# Fitting a minibinder to a patchwork of charge on a Bdellovibrio protein

A surface that mixes acids, bases and exposed hydrocarbon is an awkward thing to bind. A charged side chain that suits one residue may be repelled by its neighbor, while a greasy one may cover polar groups that would rather stay in water. That was the problem posed by a site on the DNA starvation/stationary phase protection protein from an unclassified Bdellovibrio.

Target sequence: MLDPKPTLQRYHENFLGLSSIERIRNADILSNLLSDSYFMLLKTQNCHWNVTGPTFKSLHQLFEEQYKELFKAIDEIAERIRGLGEYTPASFIDFSERSQIKERREHADYMDMLRDLGVSTQIMINRLRDFIRDIDTSEDSVTHDLLVRRLAVHEKNLWMIQSFTS

Starting minibinder, 63 residues long: SALEALIRELFRRYAGEPEEARQIAEFIRNSPSARRVMLRGLARGVPDDEKIRNAREMWRAAQ

Predicted starting complex, target first:
């Protein structure tokens, strides 16, 4: 018998078939995505609550669908961080220190709302591509799949947003 | 500091590639993500060779 009982430290080093450093790295990537996603959630809710104009009904509904999907995805991201064995950031200060999504604090008409949300969506897409590149050096295919699924959603969201500004 | 001790170990291990070691060290010092990951790995007791290899991988991905 090589080792009658694995120690807690030894188990942590190979948990899920991933090294501790891989899990730490991937949880940090996901923490950045979670932070961006919370900023996007509030921005999209702002658009949903405050939109006016000739396309009100369709935009009000589009923004609702997008923020509700994002709210559900936020839970999935946070739970994956926990599943990797790391605590998730869960404060607005922590989110603001990680996120690259810019708040819109000024009143905007619906076209400027769409343009601003489109810029933020493009930032999320670019960061997701960077995160996926970072994951490609690891064995964590589950986190990779999650990142790819989020990328697909945001690319579709951008297309939907841009279709109103053409 | 523990992070600077890791950086000294990086230079020792990559003595034959001093420009690459310098670039990785700068990356560790200036990237918030790299710094968080290295500090967390230090706290967890992750071996230095694994932390350094991962830092190099993160640096390469950021190029």
């Amino acid at each position: 018998m090589l080792d009658p009982k694995p120690t807690l430290q030894r188990y942590h080093e190979n948990f899920l078939g991933l090294s501790s450093i891989e899990r730490i790295r991937n949880a940090d990537i996901l923490s950045n995505l979670l932070s961006d996603s919370y900023f996007m959630l509030l921005k999209t809710q702002n658009c949903h609550w405050n939109v006016t104009g000739p396309t009100f009904k369709s935009l009000h509904q589009l923004f609702e669908e997008q923020y509700k999907e994002l709210f559900k995805a936020i839970d999935e991201i946070a739970e994956r961080i926990r599943g990797l064995g790391e605590y998730t950031p869960a404060s607005f200060i922590d989110f603001s220190e990680r996120s690259q999504i810019k708040e819109r604090r000024e009143h905007a008409d619906y076209m400027d709302m769409l343009r601003d949300l489109g810029v933020s969506t493009q930032i999320m897409i670019n960061r997701l591509r960077d995160f996926i590149r970072d994951i490609d050096t690891s064995e964590d295919s589950v986190t990779h799949d999650l990142l790819v699924r989020r990328l697909a959603v945001h690319e579709k969201n951008l297309w939907m947003i841009q279709s109103f500004t053409s | 500091s523990a992070l600077e001790a890791l950086i000294r170990e990086l230079f020792r291990r990559y003595a034959g590639e001093p420009e690459e070691a310098r670039q990785i060290a700068e990356f560790i010092r200036n990237s918030p993500s790299a710094r968080r990951v290295m500090l967390r790995g230090l706290a967890r007791g992750v071996p230095d060779d694994e932390k350094i290899r991962n830092a190099r991988e993160m640096w390469r991905a950021a190029q």

All structures and outcomes here were computed, and none was measured in an experiment. In the starting model, binder helix 3 lay across target I24, D28, N32 and E86, while helix 4 met target I21, R25 and D134. Each variant was made from the running best and compared with it.

## The contacts around target R25 and D28

The first change was N54W, on binder helix 4, where the asparagine rested against target I21 and hydrogen-bonded to target R25. Introduced into this binder, it was a setback for predicted binding, and the starting design stayed. The variant could not be placed reliably on the target, so no contacts explain the result, though the rigid indole may have been hard to accommodate.

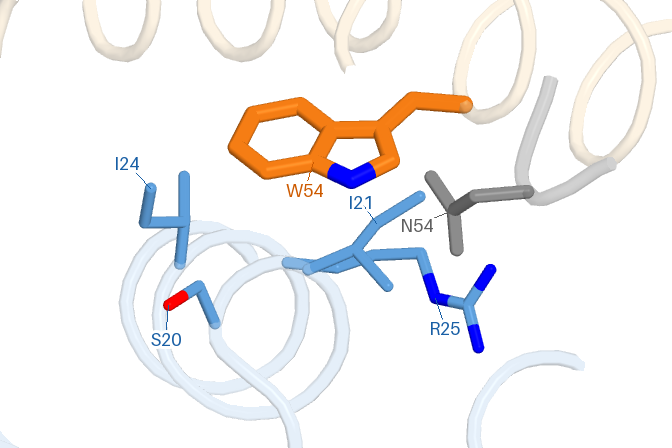
N54W, with the old side chain in gray, the new one in orange, and target S20, I21, I24 and R25 in blue. Here and below, any dashes link polar atoms that lie close in one sampled model; the text goes by what most predictions agree on, which may be fewer bonds.

R36Q altered a helix 3 arginine that formed a salt bridge with target D28, hydrogen-bonded to target N32 and lay against target R98 despite their shared charge. Here the call was that predicted binding was far down. No trustworthy arrangement of the complex emerged, but a shorter, neutral glutamine could not have preserved the salt bridge.

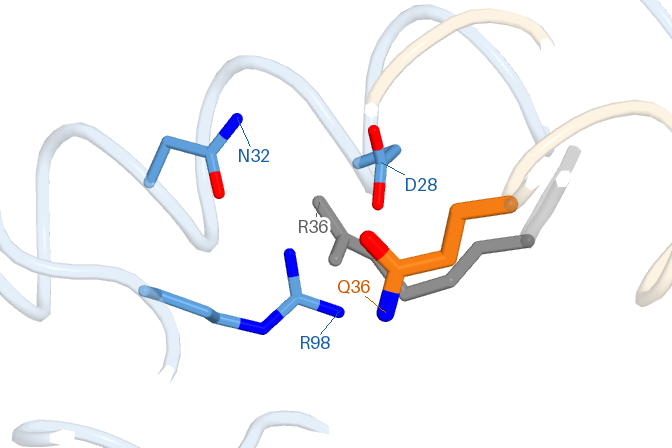
R36Q beside target D28, N32 and R98.

## Around target I21 and I24

R44Q+K51L changed both helices. Binder R44 paired with target E86, hydrogen-bonded to the backbone of target G85 and touched target I24, with the target's positive R23 nearby. Binder K51 only grazed target I21. The pair gave what was predicted to be a better binder than the running best, and both changes were carried forward.

Q44 kept the I24 contact and hydrogen-bonded to target S20 and E86, while L51 still only brushed I21. Binder E50 gained contact with I21 as binder V37 lost it. Less repulsion near R23 or a greasier neighbor for I21 might have helped, but this variant could not separate the two.

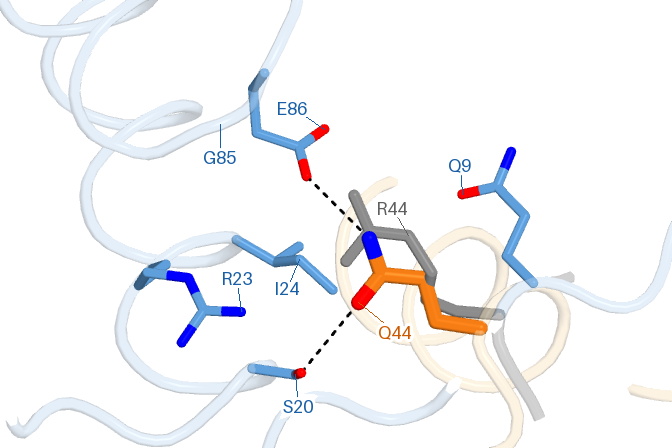
R44Q among target S20, R23, I24, G85 and E86.

N54Y+E57A addressed partners of target R25: binder N54 hydrogen-bonded to it and leaned on both it and target I21, while binder E57 formed a salt bridge with it. Predicted affinity diminished versus the running best. The tyrosine kept the asparagine's contacts, but the alanine made no steady ones. Losing the salt bridge was a plausible cost, although the ring may also have contributed.

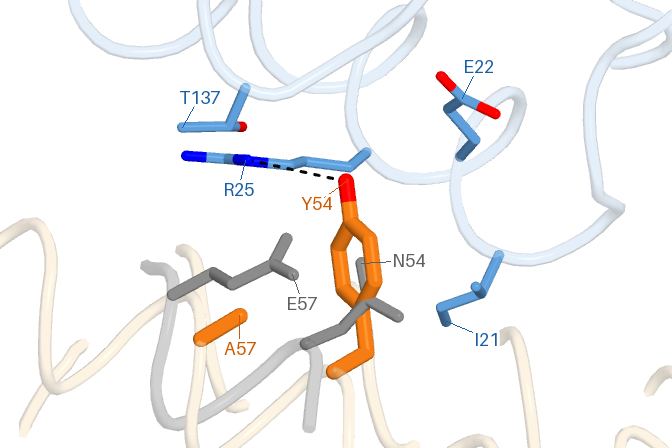
N54Y+E57A with target I21, E22, R25 and T137.

## The end of helix 4

A61K lengthened a binder residue that touched target D134 and hydrogen-bonded through its own backbone to target R133. In this binder, the change improved predicted binding and became part of the running best. The lysine formed a salt bridge with target D136 and hydrogen bonds to target T137 and the backbone of R133 and D134. Its amine probably suited this spot, where a target helix ends and leaves carbonyl oxygens available beside acidic side chains.

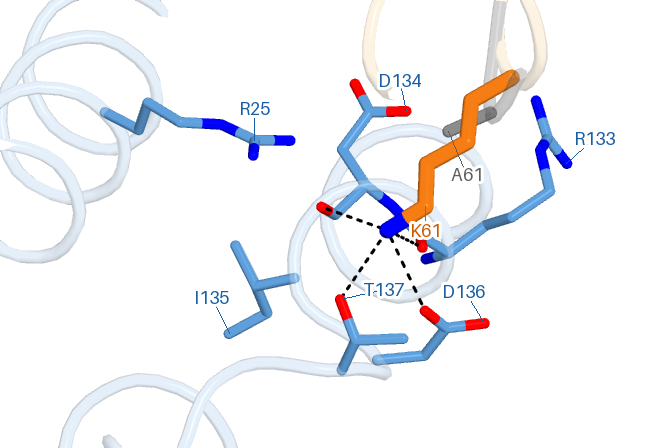
A61K with target R25 and the stretch from R133 to T137.

M58S shortened a binder methionine that lay against target R25. The prediction had binding sharply down. Serine hardly reached R25, and binder N54 also stopped nestling against it. Arginine has a hydrocarbon stem beneath its charged tip, and methionine likely gave it a cover that a small polar residue could not.

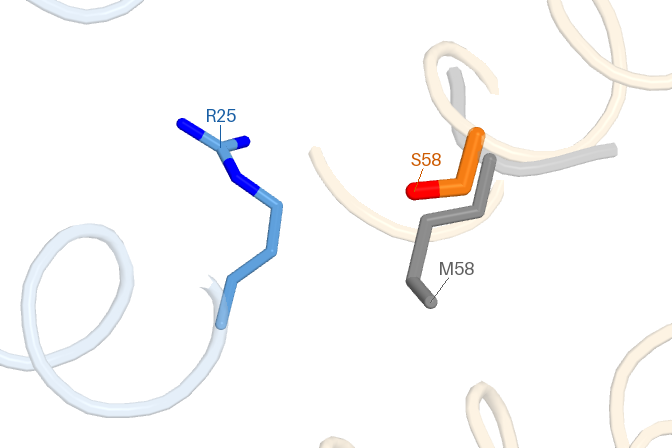
M58S next to target R25.

K61R kept the positive charge of the binder lysine that engaged target R133, D134, D136 and T137. The result was modelled as a poorer binder than the running best. Arginine only skimmed R133 and D134, without the hydrogen bonds or salt bridge. Charge alone was apparently insufficient, perhaps because a broad, flat guanidinium fitted these oxygens less well than a compact amine.

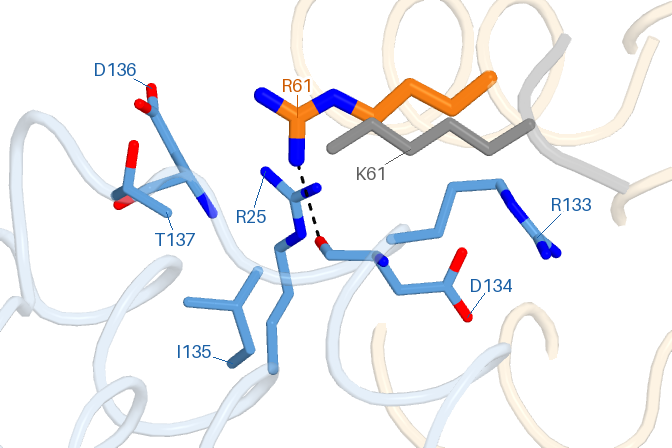
K61R near target R133, D134, D136 and T137.

## Along helix 3

R36Y put an aromatic ring in place of the binder arginine that met target D28, N32 and R98. Computed affinity fell far below that of the running best. The tyrosine settled against target I24, D28 and E86 and hydrogen-bonded to E86, while binder K61 lost its salt bridge to target D136. The new contacts seemingly could not replace the charge pairing with D28.

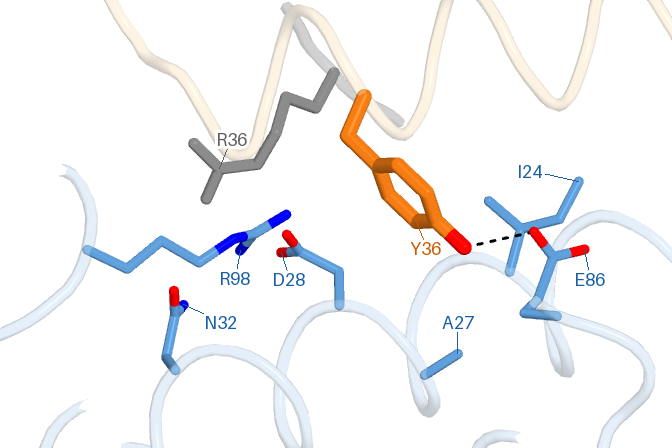
R36Y among target I24, D28, N32, E86 and R98.

Q44R restored the binder's original arginine where glutamine now simply rested on target I24. The reversal was neutral for predicted binding, so Q44 stayed. Arginine regained its links to target E86 and G85, perhaps offset by repulsion from target R23. This hinted that K51L mattered more in the earlier pair, though the binder had since acquired K61.

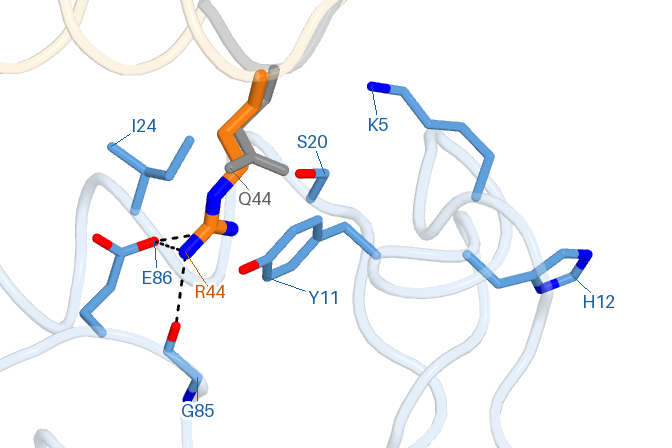
Q44R with target S20, I24, G85 and E86.

S33D placed an acid where the binder's serine hydrogen-bonded to target D28. The call for predicted binding was flat, and serine was kept. The aspartate hydrogen-bonded to target N32 but sat near the negative D28, and binder Q44 regained a hydrogen bond to target E86. The gains and costs may have cancelled.

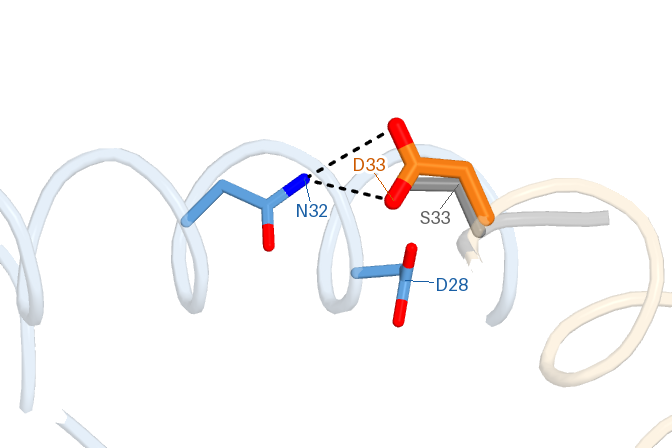
S33D beside target D28 and N32.

## Along helix 4

K61F exchanged the binder lysine, with its polar links to target R133, D134, D136 and T137, for a nonpolar ring. By the prediction, this was likely a poorer binder than the running best. Phenylalanine lay against D134 and T137, and binder V46 and P47 picked up contact with target Y11. Surface contact probably could not make up for the amine's bonds.

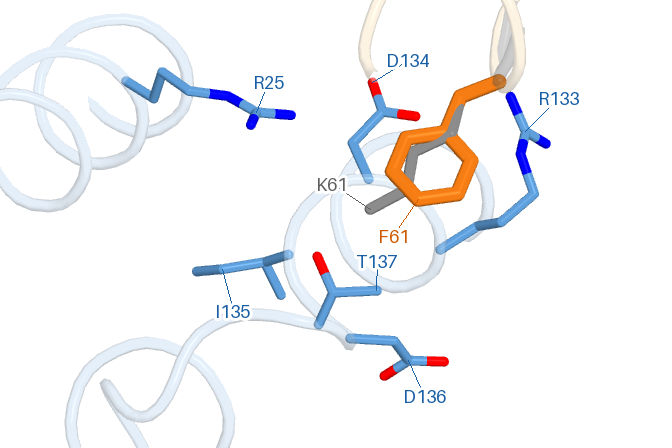
K61F near target R133, D134, D136 and T137.

N54M replaced the binder asparagine that touched target I21 and R25 and hydrogen-bonded to the latter. Predicted affinity improved over the running best, and the change was carried forward. Methionine gave up the hydrogen bond but spread across target I21, E22 and R25. Binder V37 and L51 also closed onto I21, while binder E50 left it. A flexible, unbranched chain likely completed a small hydrophobic cluster there, adapting in a way that tryptophan and tyrosine could not.

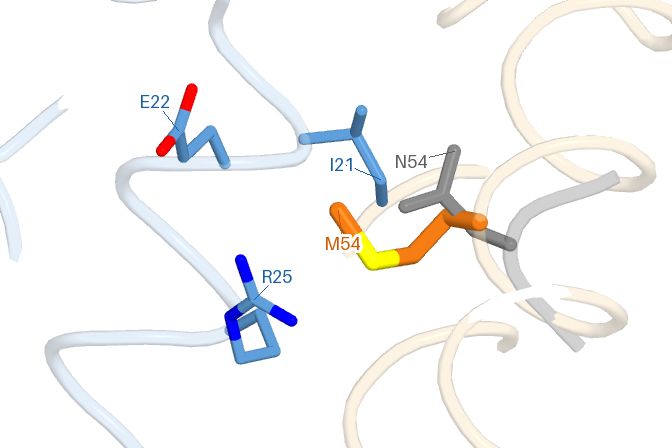
N54M with target I21, E22 and R25.

## Facing target D28 and R98

R36V+E50Y changed the binder arginine that met target D28, N32 and R98, together with a binder glutamate near the like-charged target E13. Introduced together, they were a large setback for predicted binding. Valine scarcely reached D28 and R98, and tyrosine made only glancing contact with target Y11, E13 and I21. Earlier variants made the missing arginine the likelier cause, but neither change was tested alone.

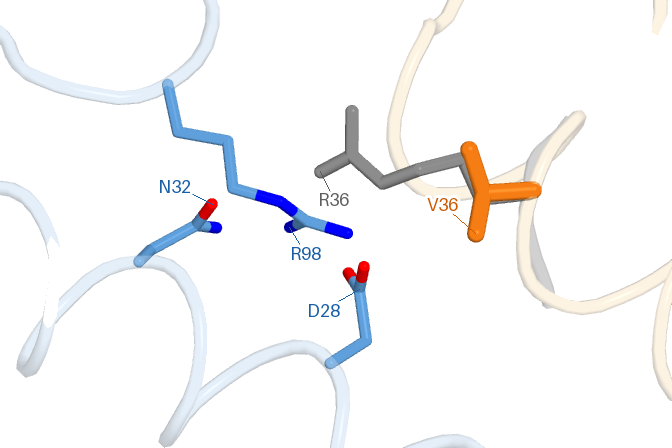
R36V beside target D28, N32 and R98.

R36Q was then tried in the current binder, whose arginine still engaged target D28, N32 and R98. Predicted binding was down. This time the model showed glutamine hydrogen-bonding to R98, with no hold on D28 or N32. Relieving the repulsion from R98 was apparently worth less than the contacts surrendered.

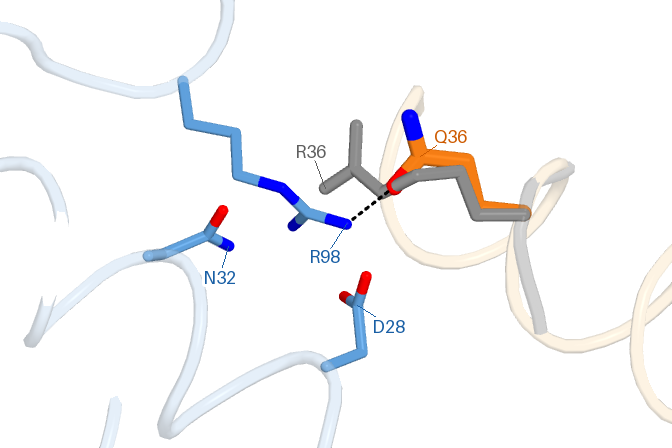
R36Q with target D28, N32 and R98.

## The margins of helix 4

A55W+E57A enlarged a binder alanine with no steady target contact and trimmed the binder glutamate that paired with target R25 near target D136. The variant was predicted to bind more poorly than the running best. Neither new residue engaged the target consistently. As in the earlier pair containing E57A, the lost salt bridge was a reasonable suspect, though an effect of tryptophan on the binder's own fold could not be excluded.

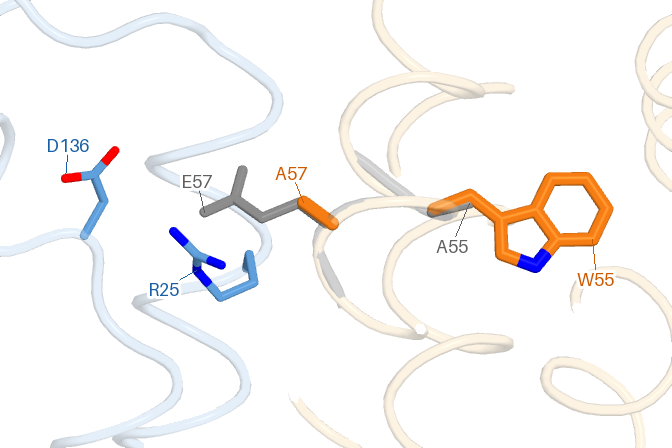
A55W+E57A with target R25 and D136.

A62L added bulk where the binder's alanine only brushed target R133. Predicted affinity was retained, and the running best stayed as it was. Leucine found no lasting partner, although nearby contacts shifted and binder K61 paired again with target D136. The position probably lay too far outside the interface for extra hydrocarbon to matter.

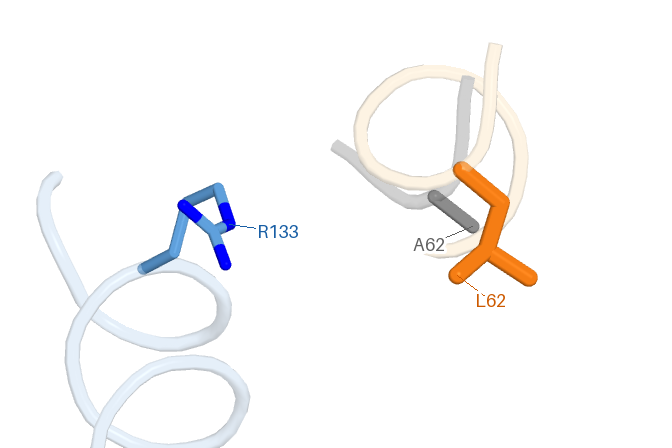
A62L next to target R133.

## Across the middle of the interface

R36K preserved the charge of the binder arginine that bridged target D28 and N32 alongside target R98. The swap set predicted binding back. Lysine remained against the positive R98 but lost the bonds to D28 and N32. Arginine's longer reach and forked hydrogen-bonding head likely mattered here, the reverse of the preference at binder position 61.

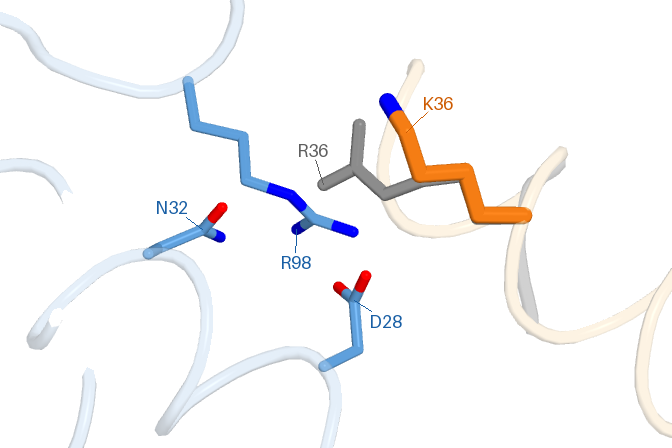
R36K beside target D28, N32 and R98.

M54Y put a ring in place of the binder methionine spanning target I21, E22 and R25. The computed call was that binding was far down. Tyrosine touched the same residues, so the contacts alone did not explain the drop. Together with the other aromatic variants at this position, it suggested that shape and flexibility counted for more than bulk.

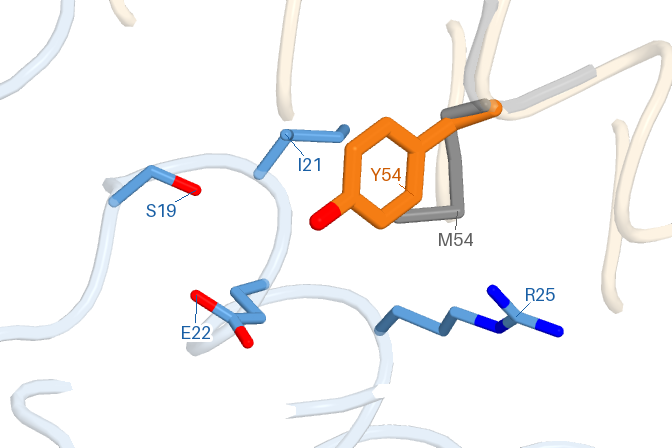
M54Y with target S19, I21, E22 and R25.

R36H+R40L replaced binder R36, the partner of target D28, N32 and R98, and binder R40, which lay on target I24 and formed a salt bridge with target E86. Predicted affinity was greatly diminished versus the running best. Histidine still touched D28 and leucine still touched I24, but neither salt bridge survived. Helix 3 probably depended on that charge pairing, although the share due to R40L was not isolated.

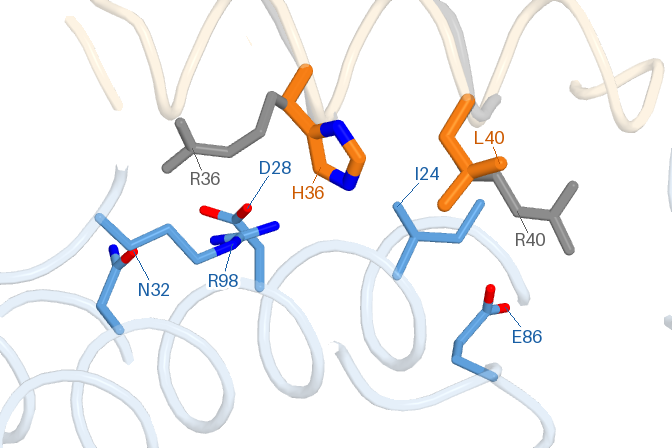
R36H+R40L among target I24, D28, N32, E86 and R98.

## The interface as a whole

The best design carried R44Q+K51L+N54M+A61K. It was predicted to bind far better than the start, with a confidently modelled interface.

Final sequence: SALEALIRELFRRYAGEPEEARQIAEFIRNSPSARRVMLRGLAQGVPDDELIRMAREMWRKAQ

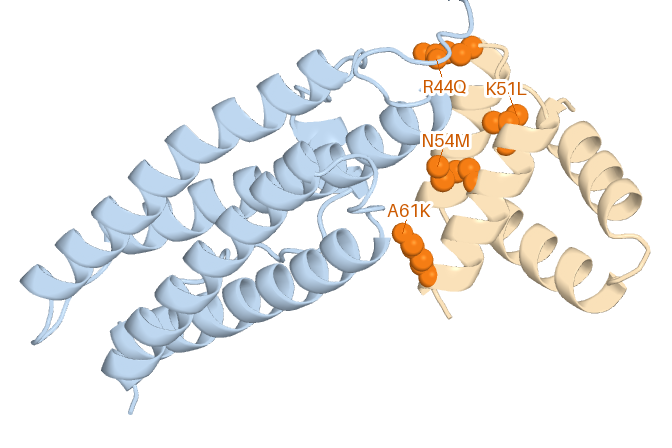
The final complex, with the target in pale blue, the binder in pale orange and the side chains that differ from the start as orange spheres.

On binder helix 3, the predictions favored arginine at position 36, reaching target D28 and N32. Every variant that replaced it fared worse, even the one with lysine. Binder R40 supplied a salt bridge to target E86, though it was never changed alone. Binder positions 33 and 44 tolerated the alternatives tried, as did position 62 on helix 4.

Elsewhere on helix 4, the predictions favored flexible nonpolar side chains over target I21 and R25: methionine at 54 and 58, probably supported by leucine at 51. Glutamate at 57 seemed worth keeping opposite R25, on the evidence of paired changes. At 61 they favored lysine, facing the backbone oxygens around target D134. The choices to avoid were aromatic rings at 54, a small polar residue at 58, phenylalanine at 61, and treating lysine and arginine as interchangeable at either 36 or 61.